Biochemist: The target is a putative bacterial pre-16S rRNA nuclease: MTRLMGLDVGDKTIGVAVSDELGWTAQGVETIKRQSKEKDFARLSELVSQYQIGAFVVGLPKNMNGTIGPRAEMCQAFGKLLEERTSLPVHMWDERLTTMAAERMLISADVSRQKRKTVIDKMAATLILQGYLDAKSR

The starting design is a 66-residue minibinder: MSREAIGAFRLAYLIINQAIRIYKKIVEDPDGEDSEEDMKDLVDLLDVAAKLLPKFMKLVREEMQR

Predicted structure:
Amino acid sequence: MTRLMGLDVGDKTIGVAVSDELGWTAQGVETIKRQSKEKDFARLSELVSQYQIGAFVVGLPKNMNGTIGPRAEMCQAFGKLLEERTSLPVHMWDERLTTMAAERMLISADVSRQKRKTVIDKMAATLILQGYLDAKSR
Amino acid sequence: MSREAIGAFRLAYLIINQAIRIYKKIVEDPDGEDSEEDMKDLVDLLDVAAKLLPKFMKLVREEMQR
């Protein structure tokens, strides 16, 4: 079995998470500081080989009203390049549902707004990939 | 076990794993330029886990008393 890699693609960084071989849980493994397309994809290729990745899940940061804005367009373009460069399937995943579910749980546990932001910001790739895994496990 | 209890534990589990990875990064490169930020993130993530775990335990105890 191959693993899945979850990506949170931003302007300055790419958050990276990988699944276990059974596809049960996601784990954050690295935050890539973006430099150039060549260097960014080279690092991703190293991680693909290291973790034996068979497919990607890329976060799609839609607007709150569900429409595609500039950030989501950038992520879609990144996903297309990723598929071309790696020849691996890329699944786009609406990260709003994952973020909202995590936010609701944190609020119910009386976690402060600032610390909820830390969780969301630092774990975005993990949460994206976990949301995809949960949806596929039925 | 309730969906809420499962959800609380699942999120705590993911957060603790991330905290462990940050801790390892700090130990492996204590003078790295990210070290101060990583330390703050580590503490914040552990604070969050410390709130989620009691929530999980309370929910489980309530289910055991039924």
């Amino acid at each position: 079995m191959t693993r899945l890699m979850g990506l949170d693609v931003g302007d300055k960084t790419i958050g990276v998470a990988v699944s276990d071989e059974l596809g049960w849980t996601a784990q954050g493994v690295e935050t890539i500081k973006r430099q150039s397309k060549e260097k960014d994809f080279a690092r991703l290729s190293e991680l693909v080989s290291q973790y034996q990745i068979g497919a990607f899940v890329v976060g799609l940061p839609k607007n709150m009203n569900g429409t595609i804005g500039p950030r989501a367009e950038m992520c879609q373009a990144f996903g297309k390049l990723l598929e071309e460069r790696t020849s691996l399937p890329v699944h786009m995943w609406d990260e709003r549902l994952t973020t909202m579910a995590a936010e609701r749980m944190l609020i119910s546990a009386d976690v402060s707004r600032q610390k909820r932001k830390t969780v969301i910001d630092k774990m975005a790739a993990t949460l994206i990939l976990q949301g995809y895994l949960d949806a596929k496990s039925r | 076990m309730s969906r809420e209890a499962i959800g609380a534990f699942r999120l705590a589990y993911l957060i603790i794993n991330q905290a462990i990875r940050i801790y390892k990064k700090i130990v492996e490169d204590p003078d790295g330029e990210d070290s101060e930020e990583d330390m703050k993130d580590l503490v914040d993530l552990l604070d969050v886990a410390a709130k989620l775990l009691p929530k999980f335990m309370k929910l489980v105890r309530e289910e055991m008393q039924r």

How does it sit?

Structural biologist: On two helices. The binder's Leu11, Ile15, Leu45, Val48 and Leu52 cover a hydrophobic target surface made of Met105, Leu106, Val111, Val119 and Met123. Around it, binder Arg10, Asp41 and Asp47 pair with target Asp134, Lys122 and Lys115, respectively. All structures and binding effects here are computed and would need experimental confirmation.

Biochemist: Is the E4F/R10V/Q18M/K55L variant predicted to be the better binder?

Structural biologist: No, it is predicted to be worse. Binder Phe4 settles against target Met105 and Ser108, but Val10 loses the salt bridge to target Asp134, and Leu55 the hydrogen bond to Ser108. The added hydrophobic contact may not repay those losses. The starting design remains the current lead.

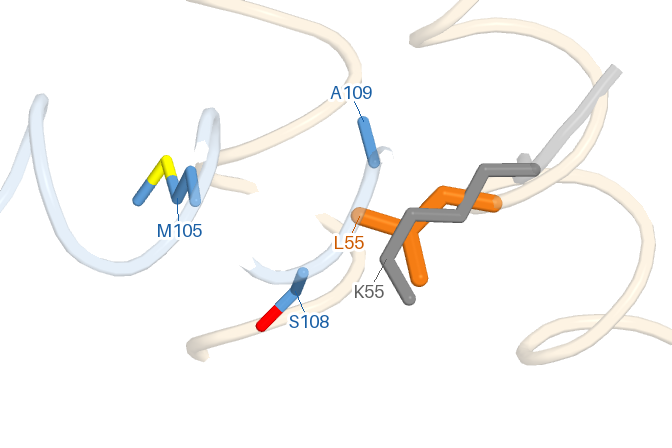
K55L beside target Met105, Ser108 and Ala109, with the old side chain gray, the new one orange and target residues blue. In every panel, a dashed line is a polar contact in that particular model; the description keeps to bonds found in a majority of the models.

Biochemist: Does L14W/D44N make it bind better?

Structural biologist: No, predicted binding falls. Binder Trp14 reaches target Thr126 and Leu127 and hydrogen-bonds to the Ala26 backbone. However, Asn44 lets go of target Lys115 and Thr118, and other packing is lost, perhaps because the large ring shifts the fit.

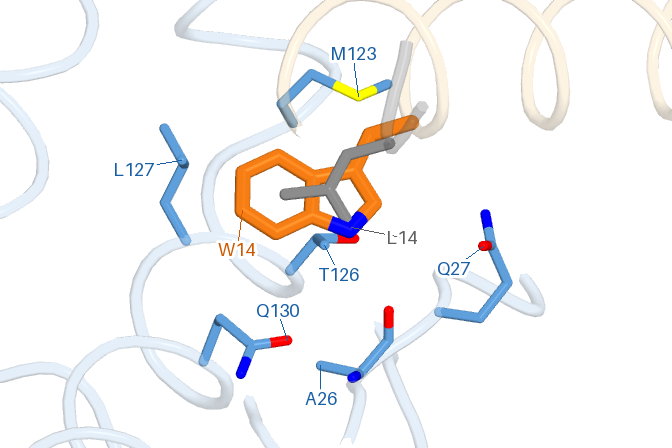
L14W among target Ala26, Thr126, Leu127 and Gln130.

Biochemist: With A8S/V48W, would the binder hold on more firmly?

Structural biologist: No, far less firmly in the prediction, with no reliable placement on the target. Binder Ala8 originally touches target Met105, while Val48 sits against target Val111 and Val119. Tryptophan may be too bulky there, though its effect isn't isolated.

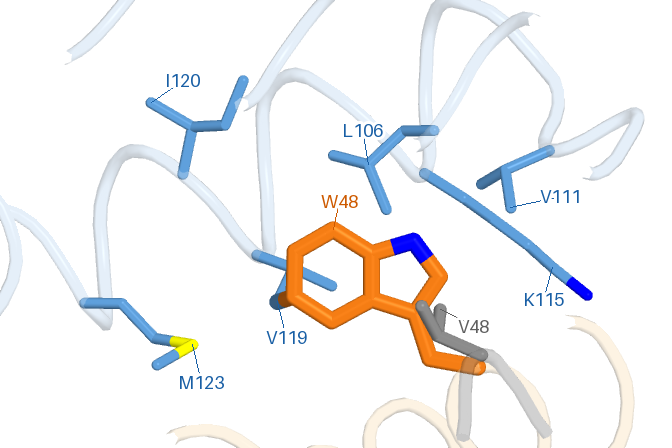
V48W with target Leu106, Val111, Lys115 and Val119.

Biochemist: Does I15L/R21I/D47R/K51R do anything to binding?

Structural biologist: Yes, it greatly weakens predicted binding. Binder Arg47 puts a positive charge beside target Lys115, replacing a salt bridge with likely repulsion. Ile21 also gives up hydrogen bonds to the target backbone at Gly28 and Val29, while Leu15 and Arg51 keep the old contacts.

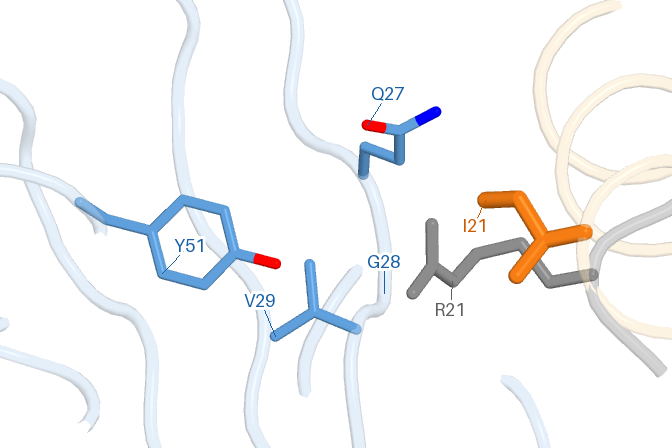
R21I near target Gln27, Gly28 and Val29.

Biochemist: Is Y13L/D44V/L45K/L52R predicted to bind better?

Structural biologist: No, it is predicted to be far worse, and its binding position is uncertain. Binder Leu45 and Leu52 normally cover target Val119, Met105 and Leu106. Burying charges there is probably costly, though the other edits may contribute.

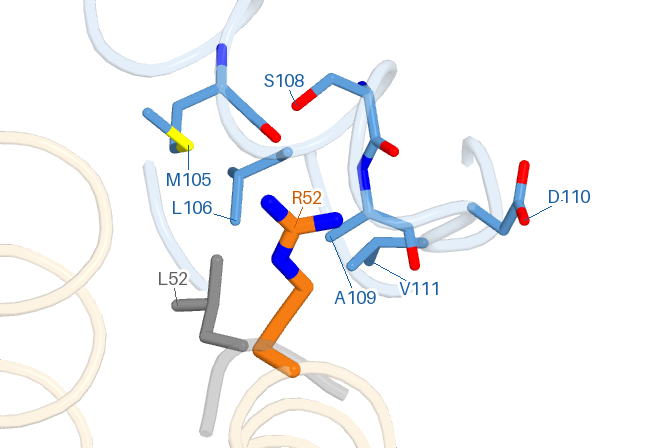
L52R laid onto the earlier design's pose, near target Met105, Leu106 and Val111.

Biochemist: Does R21L/E37Q improve binding?

Structural biologist: No, predicted binding stays about the same, so neither edit is kept. Binder Leu21 trades the backbone hydrogen bonds for contact with target Gln27, and Gln37 loses the salt bridge to target Lys122. Those polar links appear dispensable, possibly because water can replace them.

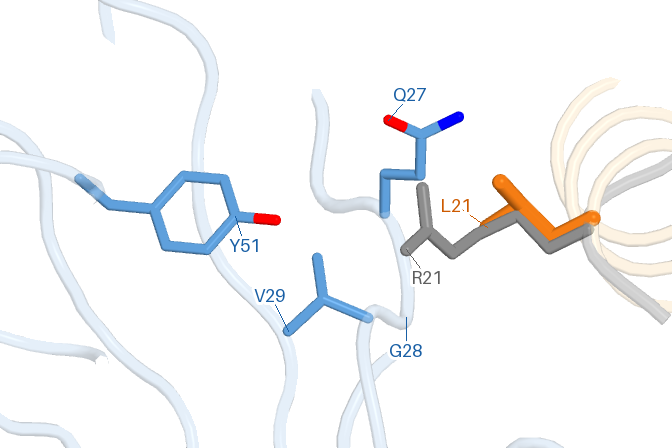
R21L near target Gln27, Gly28 and Val29.

Biochemist: Would A8V/E33L give a firmer hold?

Structural biologist: No, the modelled hold is about as firm as before. Binder Val8 still touches target Met105, while Leu33 drops the salt bridge to target Lys33. Binder Asp34 also pairs with that lysine, which may cushion the loss.

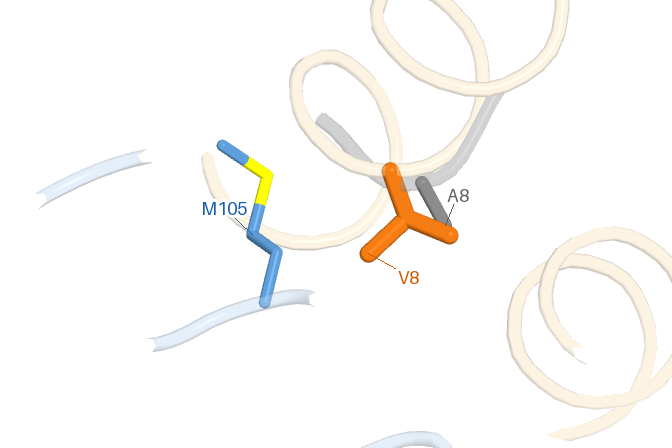
A8V beside target Met105.

Biochemist: Does G7M/N17D/D41N/L52I affect binding at all?

Structural biologist: Yes, it is predicted to weaken it. Binder Asp17 gains a hydrogen bond to target Gln27, but Asn41 loses the salt bridge to target Lys122. Ile52 keeps target Leu106 without reaching Met105, which binder Met7 only grazes. The losses seem to outweigh the gain.

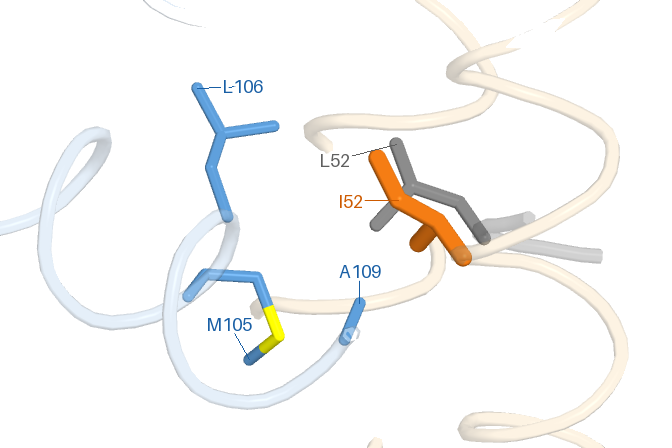
L52I beside target Met105, Leu106 and Ala109.

Biochemist: Is L45F/K51E expected to be the better binder?

Structural biologist: No, it is expected to be worse. Binder Phe45 extends from target Val119 to Lys122 and Met123, and Glu51 gains a salt bridge to target Lys115. Binder Gln18 loses its contact with Met123, but the contacts don't readily explain the decline.

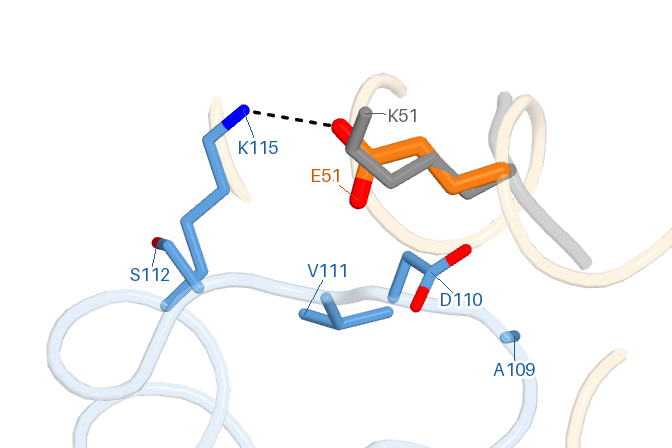
K51E near target Asp110, Val111 and Lys115.

Biochemist: Does R10N/D47Q/L52A/K55E make binding stronger?

Structural biologist: No, computed binding is weaker. The salt bridges to target Asp134 and Lys115 disappear, and binder Ala52 falls short of target Met105 and Leu106. Glu55 retains only target Ala109. Lost charge pairing and lost packing could both matter.

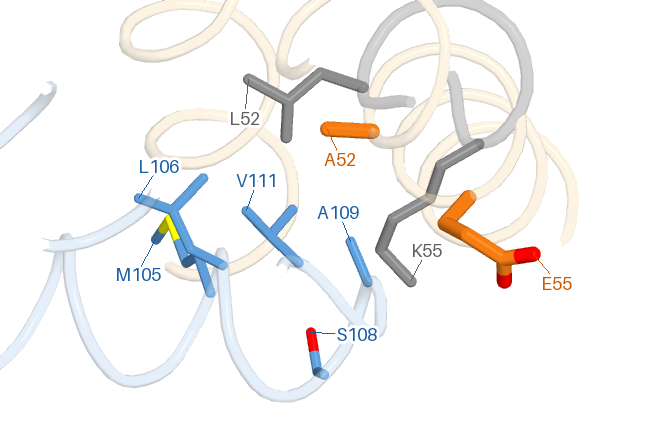
K55E and L52A with target Met105, Leu106, Ser108 and Ala109.

Biochemist: With R21S/K51R, would it hold the target more firmly?

Structural biologist: No, about as firmly as before, by prediction. Binder Ser21 only brushes target Gly28, while Arg51 adds a hydrogen bond to the backbone of target Asp110. Since this pair is tolerated, D47R or I15L looks more responsible for the earlier drop with I15L/R21I/D47R/K51R.

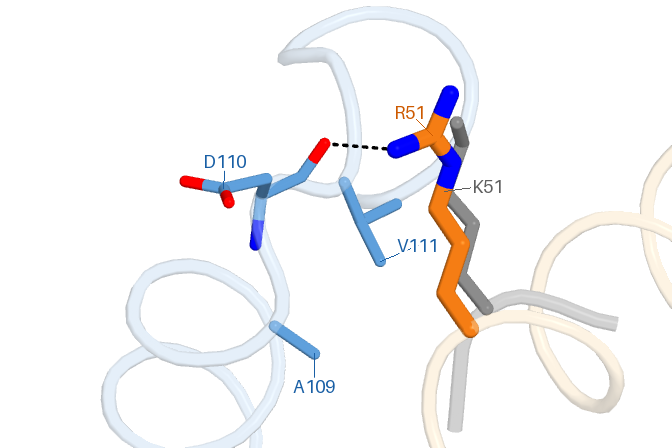
K51R beside target Ala109, Asp110 and Val111.

Biochemist: Does Q18I/R21Y/E37R/D44A change anything?

Structural biologist: Yes, predicted binding weakens sharply. Binder Ile18 keeps target Met123, but Tyr21 loses the backbone hydrogen bonds, Arg37 cannot pair with target Lys122, and Ala44 barely reaches target Thr118. Removing acids while moving an arginine to this lysine-facing side plausibly spoils the charge match.

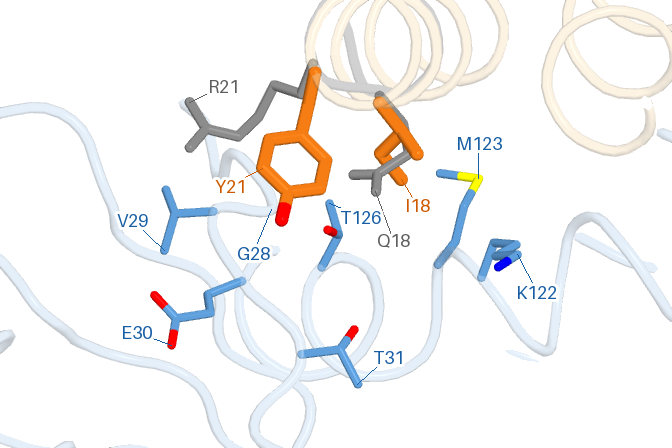
R21Y and Q18I with target Gly28, Val29, Lys122 and Met123.

Biochemist: Is D34N/L52I predicted to beat the current lead?

Structural biologist: No, it is predicted to be worse, so the starting design still leads. Binder Asn34 loses the salt bridge to target Lys33. As in the other step containing L52I, Ile52 misses target Met105 and binder Lys55 loses its hydrogen bond to target Ser108. Isoleucine's branching may fit poorly, but neither step isolates it.

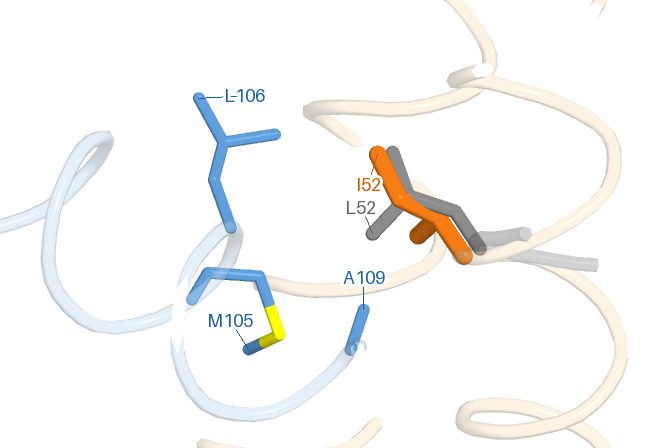
L52I with target Met105, Leu106 and Ala109.

Biochemist: Does K51Y/K55Y make it bind better?

Structural biologist: Yes, predicted binding goes up, and this becomes the current lead. Where binder Lys51 touches only target Val111, Tyr51 also lies against target Asp110 and hydrogen-bonds to Lys115. Tyr55 keeps the packing on target Met105, Ser108 and Ala109, without the hydrogen bond. The rings probably cover this helix end and loop better than flexible lysines, though their contributions can't be separated.

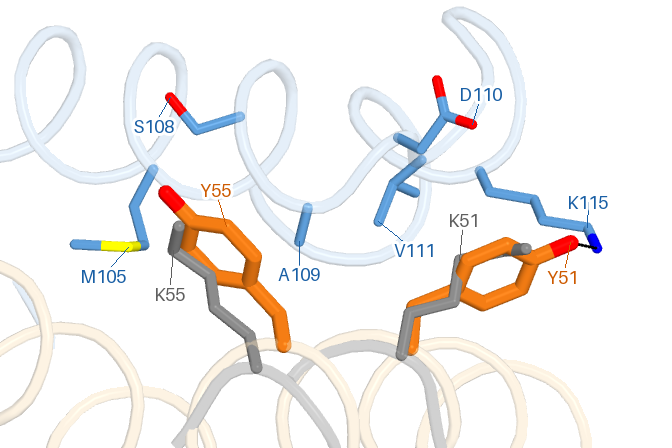
K55Y and K51Y with target Met105, Ser108, Ala109, Asp110, Val111 and Lys115.

Biochemist: Would adding L14Q/I15V/D47E/V48A give a firmer hold?

Structural biologist: Yes, a firmer one is predicted, and these edits join the tyrosines in the current lead. Binder Leu14 simply rests on target Thr126 and Gln130, whereas Gln14 keeps the Thr126 contact and hydrogen-bonds to target Gln130 and the Ala26 backbone. Binder Glu47 preserves the salt bridge to target Lys115, while Val15 and Ala48 make less contact than before. An amide suiting that polar patch is a plausible explanation, but the gain belongs to the whole set.

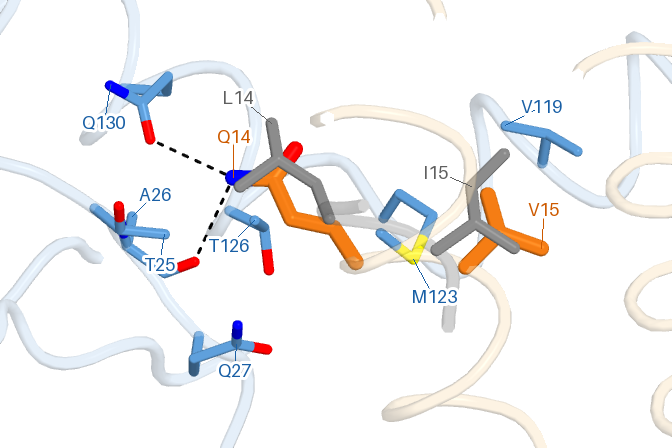
L14Q and I15V among target Ala26, Val119, Met123, Thr126 and Gln130.

Biochemist: Does R10K/L45F do anything to binding?

Structural biologist: Yes, it weakens modelled binding, and the current lead stands. Binder Lys10 keeps arginine's contacts with target Gln130 and Asp134, and Phe45 adds target Lys122 and Met123. The contacts offer no clear cause, but both steps containing L45F fare worse, suggesting leucine fits better.

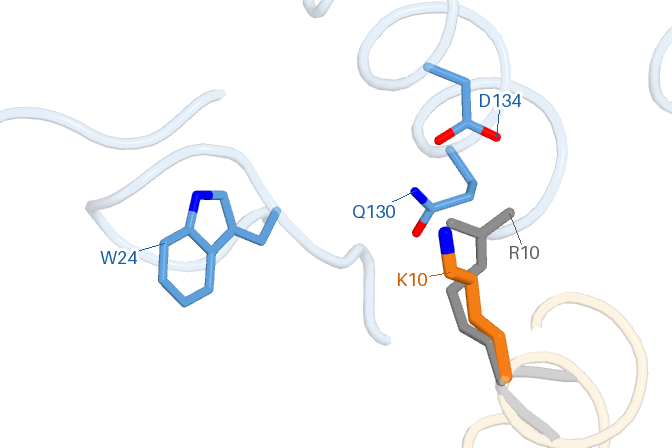
R10K near target Trp24, Gln130 and Asp134.

Biochemist: Is L11F/Q14T/E47D/A48L predicted to be the better binder?

Structural biologist: No, it is predicted to be far worse. Binder Thr14 loses glutamine's hydrogen bonds, while Asp47 still pairs with target Lys115. Phe11 spreads from target Leu106 onto Met105, Met123 and Leu127, and Leu48 presses against target Val111 and Val119. That extra bulk may crowd the interface.

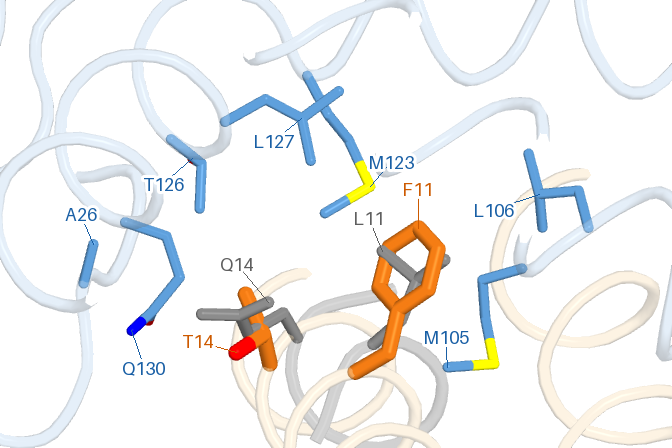
L11F and Q14T among target Ala26, Met105, Leu106, Met123, Leu127 and Gln130.

Biochemist: Which design comes out best overall?

Structural biologist: The one carrying L14Q/I15V/D47E/V48A/K51Y/K55Y, which has a confidently modelled interface and is predicted to bind better than the start: MSREAIGAFRLAYQVINQAIRIYKKIVEDPDGEDSEEDMKDLVDLLEAAAYLLPYFMKLVREEMQR

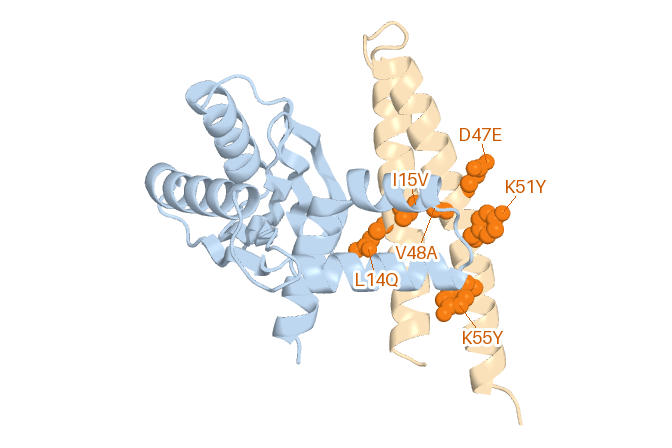
The whole final complex, with the target pale blue, the binder pale orange and side chains that differ from the start as orange spheres.

Biochemist: So what does this target want from a binder?

Structural biologist: The predictions favor a hydrophobic center of modest size: binder Leu11 and Leu52 on target Leu106, binder Val15 and Leu45 on target Val119, and a small residue at position 48. Beside it, they favor binder Gln14 for hydrogen bonding to target Ala26 and Gln130, and binder tyrosines at 51 and 55 over the target stretch from Met105 to Val111. Binder acids at 41, 44 and 47 should face target Lys122 and Lys115, with binder Arg10 opposite target Asp134 and binder Asp34 opposite target Lys33. Binder positions 21 and 33 seem more forgiving.

Because the edits come in groups, these preferences are inferences. Still, the predictions argue against burying charges in the center, pointing positive side chains at the target's lysines, replacing binder Leu52, or enlarging binder positions 11, 45 and 48, even when the larger side chain touches more of the target.